Target, a DUF4440 domain-containing protein from Arthrobacter: MGNTASTVHFHDQYLAAWNQAMATGDSTPIEACLASGYHGWLGSSADAAEPFDGEGARKGFRDTVQALQGSTVHAGFRTVAPRGREEAVVFYEMTYRNKGEITARALLMESWRLEDSRWLLCRDVTEVNVGQPGV

Starting binder, an antibody Fv: VH: QVQLVQSGAEVKKPGASVKVSCKASGYSLTGWLMHWVRQAPGQGLEWVGWILKPLNSTFYAQKFRGRVTMTRDTSISTAYMELSRLRSDDTAVYYCARLPNGEYPGGDTYWGRGTLVTVSS VL: QAVLTQPPSVSGAPGQRVTISCTGSSSNIGGGQPVHWYQQLPGTAPKLLIYGNNKRRSGVPDRFSGSKSGTSASLAITGLQAEDEADYYCQSRDSSEKVYVFGGGTQLTVL

This is the structural model for those sequences.
């Protein structure tokens, strides 16, 4: 059953995949989490978000983990909203850190689905380069 | 069809700055690193640095740190490289490029035509 | 300081096989970083030939091939033709310095 504790576990695994990829410069652990129809949007201003498909995301994730190798990612203000037993939506702030210093922040909304006993990321919206809230 | 269109040739005096532009057309989804590479006359290719699209993070080769700044303007799909305190040995063709990313196909690898920057007194 | 070393020049007659070496270190080629190869004709931007050590870009003839062993990579050109006369560069990433690095280039002359 997809309860909050169960769905947080799969998302902890996703963050671990990011951190593994950041350590090695190999995005394969992140790509393994993507559903076959994965797509998303990337925003960085008040203007319209840029869409991307799964092929574009795989290339972008690879670029990112190679560029930021040695950094880590962390989730804050995370909310996991189950949608029945086999779906969940996750909202969170991702912080990128290098040697303990926050170098960037993004806001994320993610749509997840359980397929063949594996949780897979179906789509996301990312707003990058956001400031620290209320400080 | 993806194209990287660079700004025109520039002639500068020592001590000046130059800002080269690179406009991506036909696609915004072809990876997230924009590289800058230069080639002095009769010389080989020299990597200058990259800018990462999602975060505007940058990383520069050691010899250019403190003199180079890479930026983006997302509203016009344009990346910039600015090099300051120019010297005569900065005379080169400056390319923007999408380089191969591991084993993924070279079809998403593109080079601009280059921008000649000449630094002379 | 990461360096990829190539011979400055190689030559061959039409129809022959030539190879161009690219030697790095354990922090780049020897550490599992892929090697890419470019052809540059006079007055033009470099053109990708081989990516990921041994994969040909679409439209590149199969007489071009790449390989990697230890800290070195090699570009082989068989059935050498006059139009192969160009400069050739290898390129990789150095994981210790986190830089992208090109070899010094090799001028191929077809005799």
């Amino acid at each position: 059953m997809g309860n909050t504790a169960s769905t947080v576990h799969f998302h902890d695994q996703y963050l671990a995949a990011w951190n593994q990829a950041m350590a090695t410069g190999d995005s394969t652990p992140i790509e393994a989490c993507l559903a076959s129809g994965y797509h998303g949007w990337l925003g960085s201003s008040a203007d319209a978000a840029e869409p991307f498909d799964g092929e574009g995301a795989r290339k972008g994730f690879r670029d990112t983990v190679q560029a930021l190798q040695g950094s880590t990612v962390h989730a804050g203000f995370r909310t996991v909203a189950p949608r029945g037993r086999e779906e969940a939506v996750v909202f969170y702030e991702m912080t990128y850190r290098n040697k303990g210093e926050i170098t960037a922040r993004a806001l994320l909304m993610e749509s997840w689905r359980l397929e063949d006993s594996r949780w897979l990321l179906c789509r996301d919206v990312t707003e990058v380069n956001v400031g620290q809230p209320g400080v | 069809q993806v194209q990287l269109v660079q700004s025109g040739a520039e002639v500068k005096k020592p001590g000046a700055s130059v800002k080269v532009s690179c406009k991506a057309s036909g696609y915004s989804l072809t990876g997230w690193l924009m590289h800058w590479v230069r080639q002095a006359p009769g010389q080989g290719l020299e990597w200058v640095g990259w800018i990462l699209k999602p975060l505007n993070s940058t990383f520069y080769a050691q010899k250019f740190r403190g003199r180079v700044t890479m930026t983006r303007d997302t509203s016009i799909s344009t990346a910039y490289m600015e090099l300051s305190r120019l010297r005569s040995d900065d005379t080169a063709v400056y390319y923007c490029a999408r380089l191969p990313n591991g084993e993924y196909p070279g079809g998403d690898t593109y080079w601009g035509r280059g921008t000649l920057v000449t630094v002379s007194s | 300081q990461a360096v990829l070393t190539q011979p400055p020049s190689v030559s061959g007659a039409p129809g022959q096989r030539v190879t161009i070496s690219c030697t790095g270190s354990s922090s780049n080629i020897g550490g599992g970083q892929p090697v890419h190869w470019y052809q540059q004709l006079p007055g033009t931007a470099p053109k990708l030939l081989i990516y990921g050590n041994n994969k040909r870009r679409s439209g590149v003839p199969d007489r071009f091939s790449g390989s990697k062993s230890g800290t070195s990579a090699s570009l082989a050109i068989t059935g050498l033709q006059a139009e192969d006369e160009a400069d050739y560069y290898c390129q990789s990433r150095d994981s210790s310095e986190k830089v992208y690095v090109f070899g010094g280039g090799t001028q191929l002359t077809v005799l």

The site centres on the target's helical stretch from K59 to L68, with nearby strand residues including L42, E50, F52, Y96 and A104. Binder residues carry VH or VL, all others belong to the target, and numbering is sequential along each chain. Every structure and binding effect here is a model prediction, not an experimental finding. The reference is the best design so far, initially the starting binder.

## Mutant 1

VH K53 forms a salt bridge with E50, and VL R93 hydrogen-bonds to Q69 and the Q66 backbone. Is VH K53Y with VL R93S better, worse or a tie?

Prediction: A tie. The tyrosine rests against L42, while the serine makes no lasting contact. New nonpolar packing may offset the lost polar bonds.

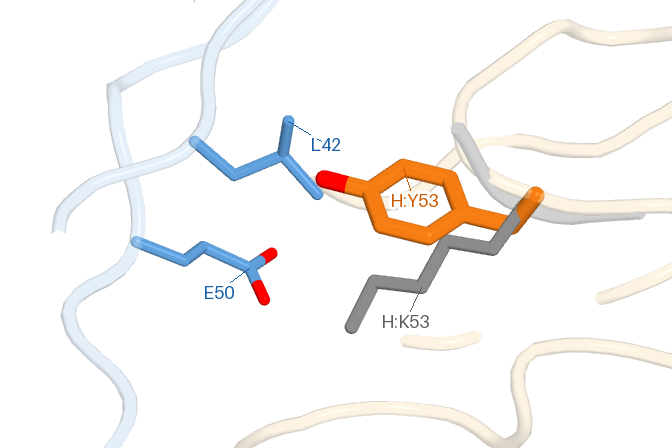
VH K53Y near L42 and E50, with the old side chain gray, the new one orange and target residues blue. Here and below, any dashes link polar atoms that lie close in one sampled model; the description keeps to bonds found in a majority of the models.

## Mutant 2

VH L52, in CDR-H2, lies against D63, T64 and L68, and VL K98 grazes Q69. Do VH L52K and VL K98Q strengthen or weaken the grip?

Prediction: They weaken it greatly. No reliable pose emerges. Burying a charge where leucine meets the helix is a plausible cause.

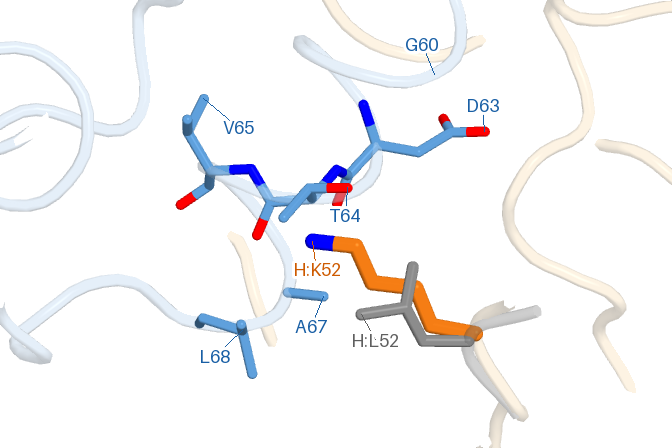
VH L52K, overlaid on the reference pose, near D63, T64 and L68.

## Mutant 3

In CDR-H3, VH N101 touches R62 and hydrogen-bonds to D63, Q66 and the K59 backbone, while VH D108 pairs with K59. Where does VH N101D with VH D108E rank?

Prediction: Level with the reference. VH D101 forms salt bridges with K59 and R62 but sits near the like-charged D63, and VH E108 disengages. Gains and losses seem to cancel.

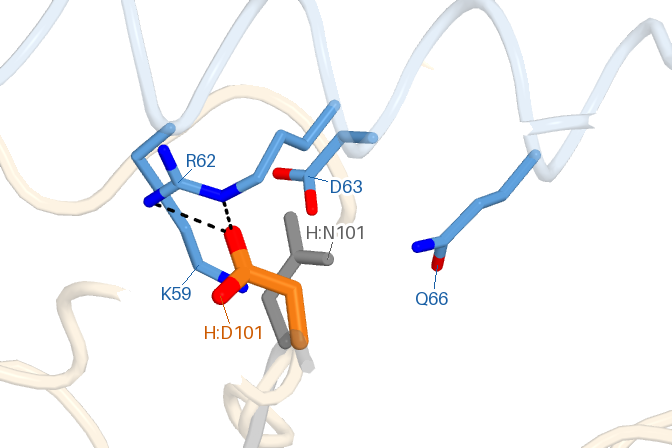
VH N101D among K59, R62, D63 and Q66.

## Mutant 4

VH L52 contacts D63, T64 and L68, and VH E103 brushes R62. Is it true that VH L52S with VH E103Q binds more poorly?

Prediction: Yes, it does. VH Q103 settles against R62, but the serine has no steady partner and the pose shifts. It is probably too small to replace leucine's packing.

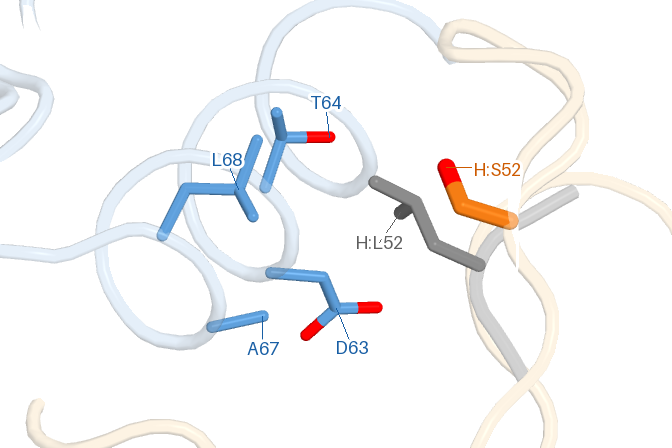
VH L52S beside D63, T64, A67 and L68.

## Mutant 5

VH L55 nestles against Y96, A104 and V128, while VH N101 hydrogen-bonds to the helix. Better, worse or a tie for VH L55T with VH N101K?

Prediction: Far worse, with no dependable pose. Threonine may underfill the hydrophobic patch, and lysine may be crowded or repelled near K59 and R62.

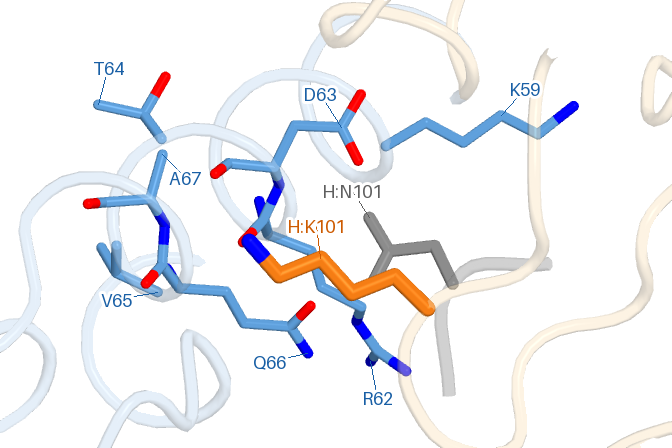
VH N101K, overlaid on the reference pose, near K59, R62, D63 and Q66.

## Mutant 6

VH L29, in CDR-H1, touches P51, and VH N101 bonds to K59, D63 and Q66. Do VH L29I and VH N101E tighten or loosen the grip?

Prediction: They loosen it sharply, leaving the pose uncertain. Aspartate is tolerated at VH 101 while the glutamate and lysine mutants both suffer, so length may matter, although their partner mutations could be responsible.

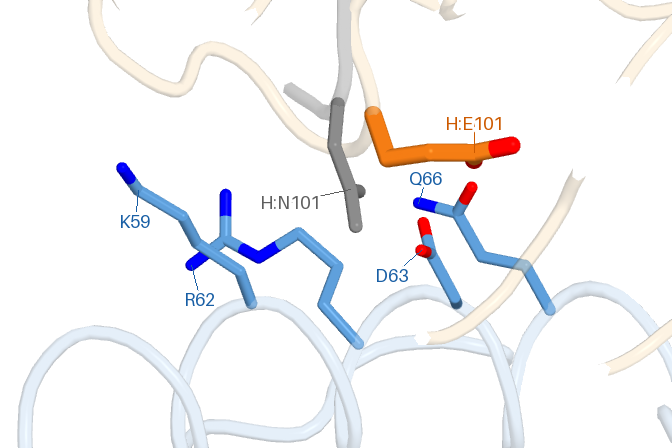
VH N101E, overlaid on the reference pose, near K59, R62, D63 and Q66.

## Mutant 7

VH Y27 has no stable target contact, and VH K53 pairs with E50. How does VH Y27I with VH K53N rank?

Prediction: Far below the reference, with no convincing pose. Asparagine may give up the salt bridge without the packing that tyrosine supplies in mutant 1. The isoleucine could also disturb CDR-H1.

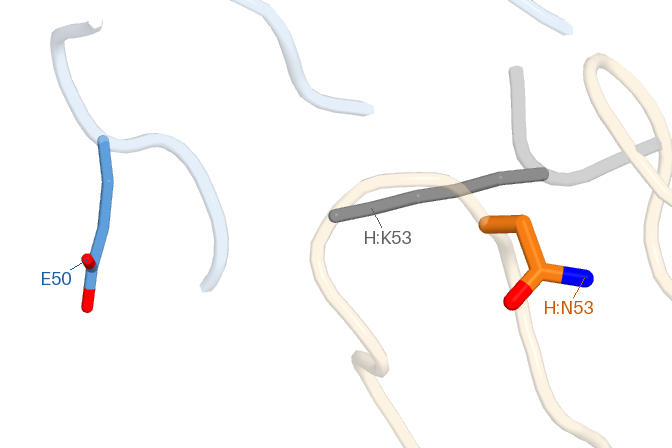
VH K53N near E50.

## Mutant 8

In CDR-H3, VH G102 skims R62 and VH P105 has no steady contact. Does VH G102S with VH P105D bind more poorly?

Prediction: No, more strongly, and both mutations enter the reference. The serine still skims R62, and the aspartate just reaches K59. Negative charge near these basic residues may help, but other CDR-H3 contacts with them disappear, so the contacts do not clearly explain the gain.

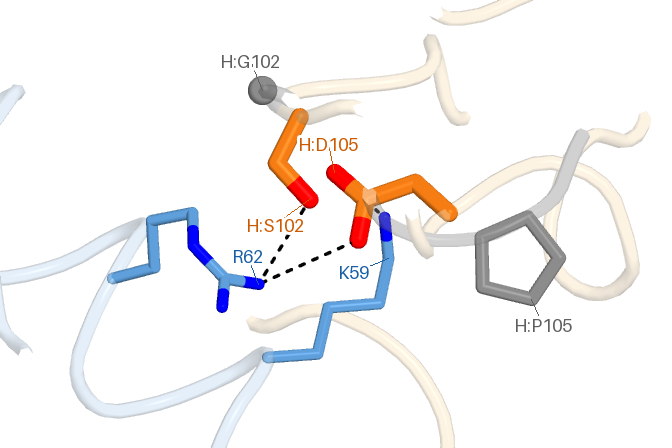
VH G102S and VH P105D near K59 and R62.

## Mutant 9

VH G31 lightly touches K59 and D63, and VH L52 now rests on T64 and L68. Would you call VH G31K with VH L52Y better, worse or a tie?

Prediction: A tie, so the reference stays. In a shifted pose, the lysine pairs with E50, and the tyrosine covers D63, T64 and A67, hydrogen-bonding to T64. Losses elsewhere, including VH L55 against Y96, may balance these gains.

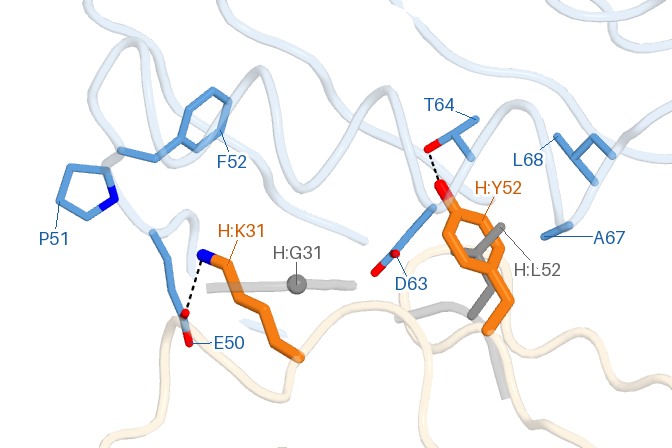
VH L52Y and VH G31K with E50, D63, T64 and A67.

## Mutant 10

VH G31 grazes K59 and D63, and VH K53 bridges to E50. Do VH G31F and VH K53D strengthen or weaken the grip?

Prediction: They weaken it. The binder adopts a different pose, where VH F31 meets T64, Y96, A104 and V128 and bonds backbone to backbone with N129. The aspartate finds no partner, perhaps because E50 repels it.

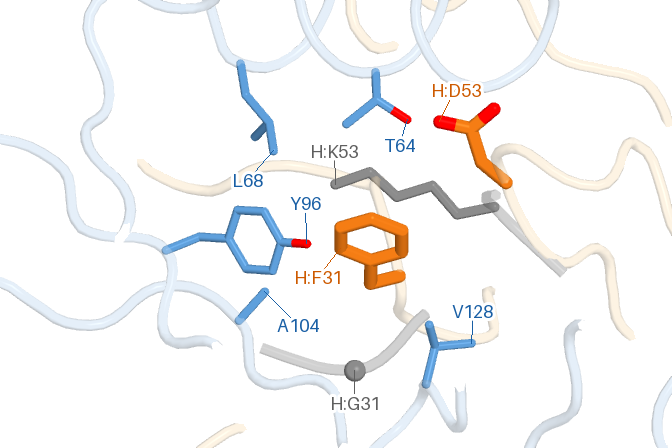
VH G31F and VH K53D near T64, Y96, A104 and V128, with the old binder overlaid on the new pose.

## Mutant 11

VH G31 brushes K59 and D63, while VH D108 leans on K59. Where does VH G31A with VH D108G rank?

Prediction: Below the reference. The alanine meets G60, and the glycine scarcely reaches K59. VH W32 loses its contacts with G60, F61 and D63, suggesting that the added methyl displaces it, though a looser CDR-H3 may contribute.

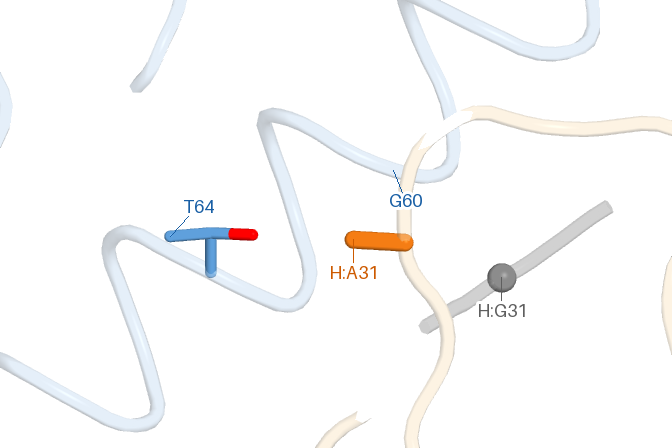
VH G31A near G60 and T64, with the old binder overlaid on the new pose.

## Mutant 12

In CDR-L3, VL R93 hydrogen-bonds to Q69 and the Q66 backbone, and VL K98 to the Q69 backbone. Is it true that VL R93L with VL K98I binds more poorly?

Prediction: Yes, much more poorly. The leucine only grazes Q66 and Q69, and the isoleucine lies against Q69. Nonpolar side chains probably leave this polar patch unsatisfied. Since mutant 1 tolerates serine at VL 93, losing arginine alone may not explain the drop.

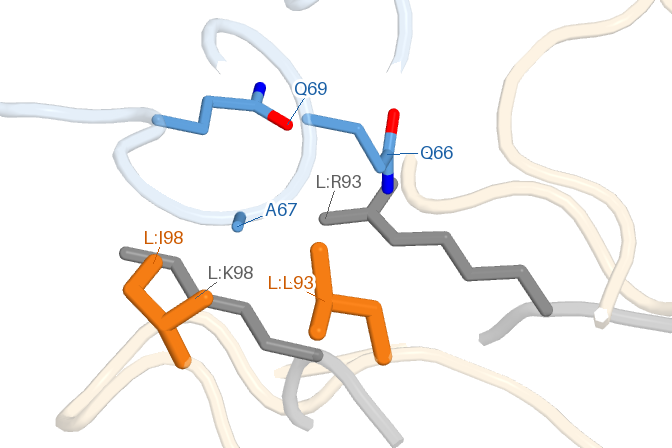
VL K98I and VL R93L near Q66, A67 and Q69.

## Mutant 13

VH P54 sits against L42, and VH S102 skims R62. Better, worse or a tie for VH P54S with VH S102N?

Prediction: Far better, and both mutations carry forward. The pose shifts, VH S54 hydrogen-bonds to T64, and VH N102 just reaches G25. VH W32 gains packing with K59 and D63, and VH W50 with L68. The new hydroxyl and a better seat on the helix plausibly contribute.

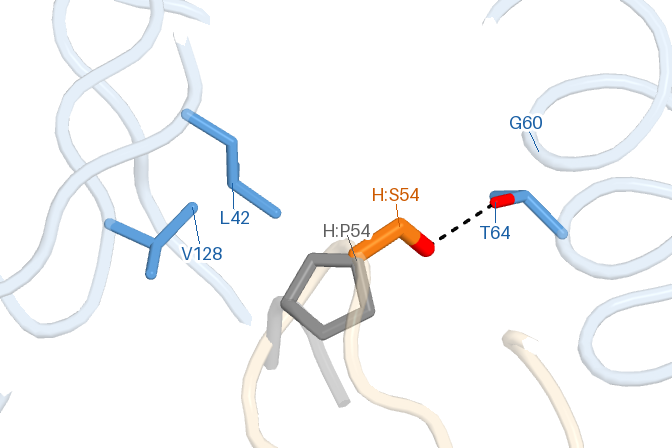
VH P54S near L42, G60, T64 and V128.

## Mutant 14

VH E103 now lies near the acidic D26 and E31, while VL K98 touches G70 and hydrogen-bonds to target S71 and N98. Do VH E103S and VL K98N tighten or loosen the grip?

Prediction: They tighten it, giving a new reference. VH S103 contacts R62, VH N102 gains a hydrogen bond to the T24 backbone, and VL N98 only brushes target Q69 and N98. Relief of charge repulsion probably outweighs the lysine's lost bonds.

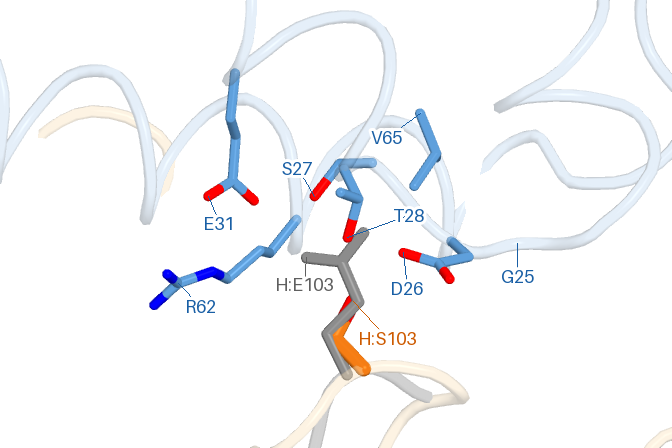
VH E103S near D26, E31 and R62.

## Mutant 15

VH S54 hydrogen-bonds to T64, and VL Y100 to the Q66 backbone. How does VH S54P with VL Y100F rank?

Prediction: Below the reference. The proline grazes L42, T64 and V128, and the phenylalanine meets Q66 without bonding. Each mutation removes a bonding hydroxyl, a likely cost, and VH N102 also releases T24 and G25.

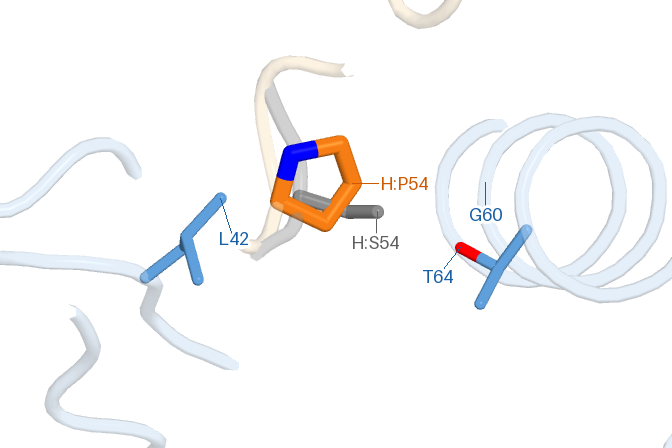
VH S54P near L42, G60 and T64.

## What the target wants

The best design is mutant 14, predicted to bind far better than the start. It carries VH P54S, VH G102N, VH E103S, VH P105D and VL K98N.

Final sequence: VH: QVQLVQSGAEVKKPGASVKVSCKASGYSLTGWLMHWVRQAPGQGLEWVGWILKSLNSTFYAQKFRGRVTMTRDTSISTAYMELSRLRSDDTAVYYCARLPNNSYDGGDTYWGRGTLVTVSS VL: QAVLTQPPSVSGAPGQRVTISCTGSSSNIGGGQPVHWYQQLPGTAPKLLIYGNNKRRSGVPDRFSGSKSGTSASLAITGLQAEDEADYYCQSRDSSENVYVFGGGTQLTVL

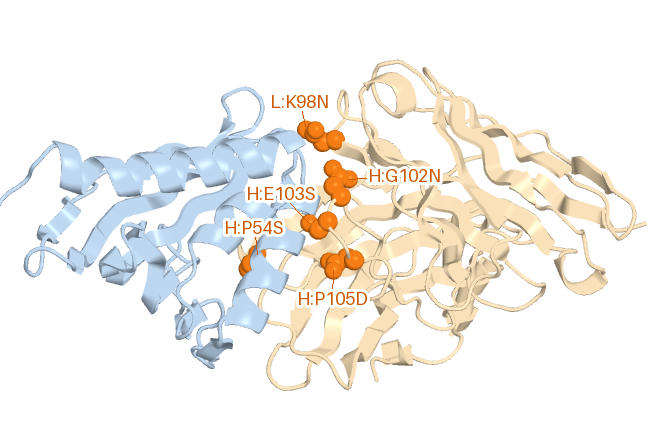
The final complex, with the target pale blue, the binder pale orange and side chains that differ from the start as orange spheres.

Because mutations come in pairs, preferences at single positions are inferences. The predictions favor hydrophobic packing on the helix from VH L33, VH W50 and a bulky, uncharged VH 52, with VH L55 against Y96 and A104.

Around that core they favor polar partners: VH K53 for E50, a hydroxyl at VH 54 for T64, an acidic VH 105 for R62, and hydrogen-bond donors such as VL R93 and VL Y100 for the Q69 and Q66 backbones. Short polar side chains suit VH 101 to 103.

They disfavor lysine or serine at VH 52, asparagine or aspartate at VH 53, long charged side chains at VH 101, an acid facing D26 and E31, and nonpolar residues at VL 93 and VL 98 together.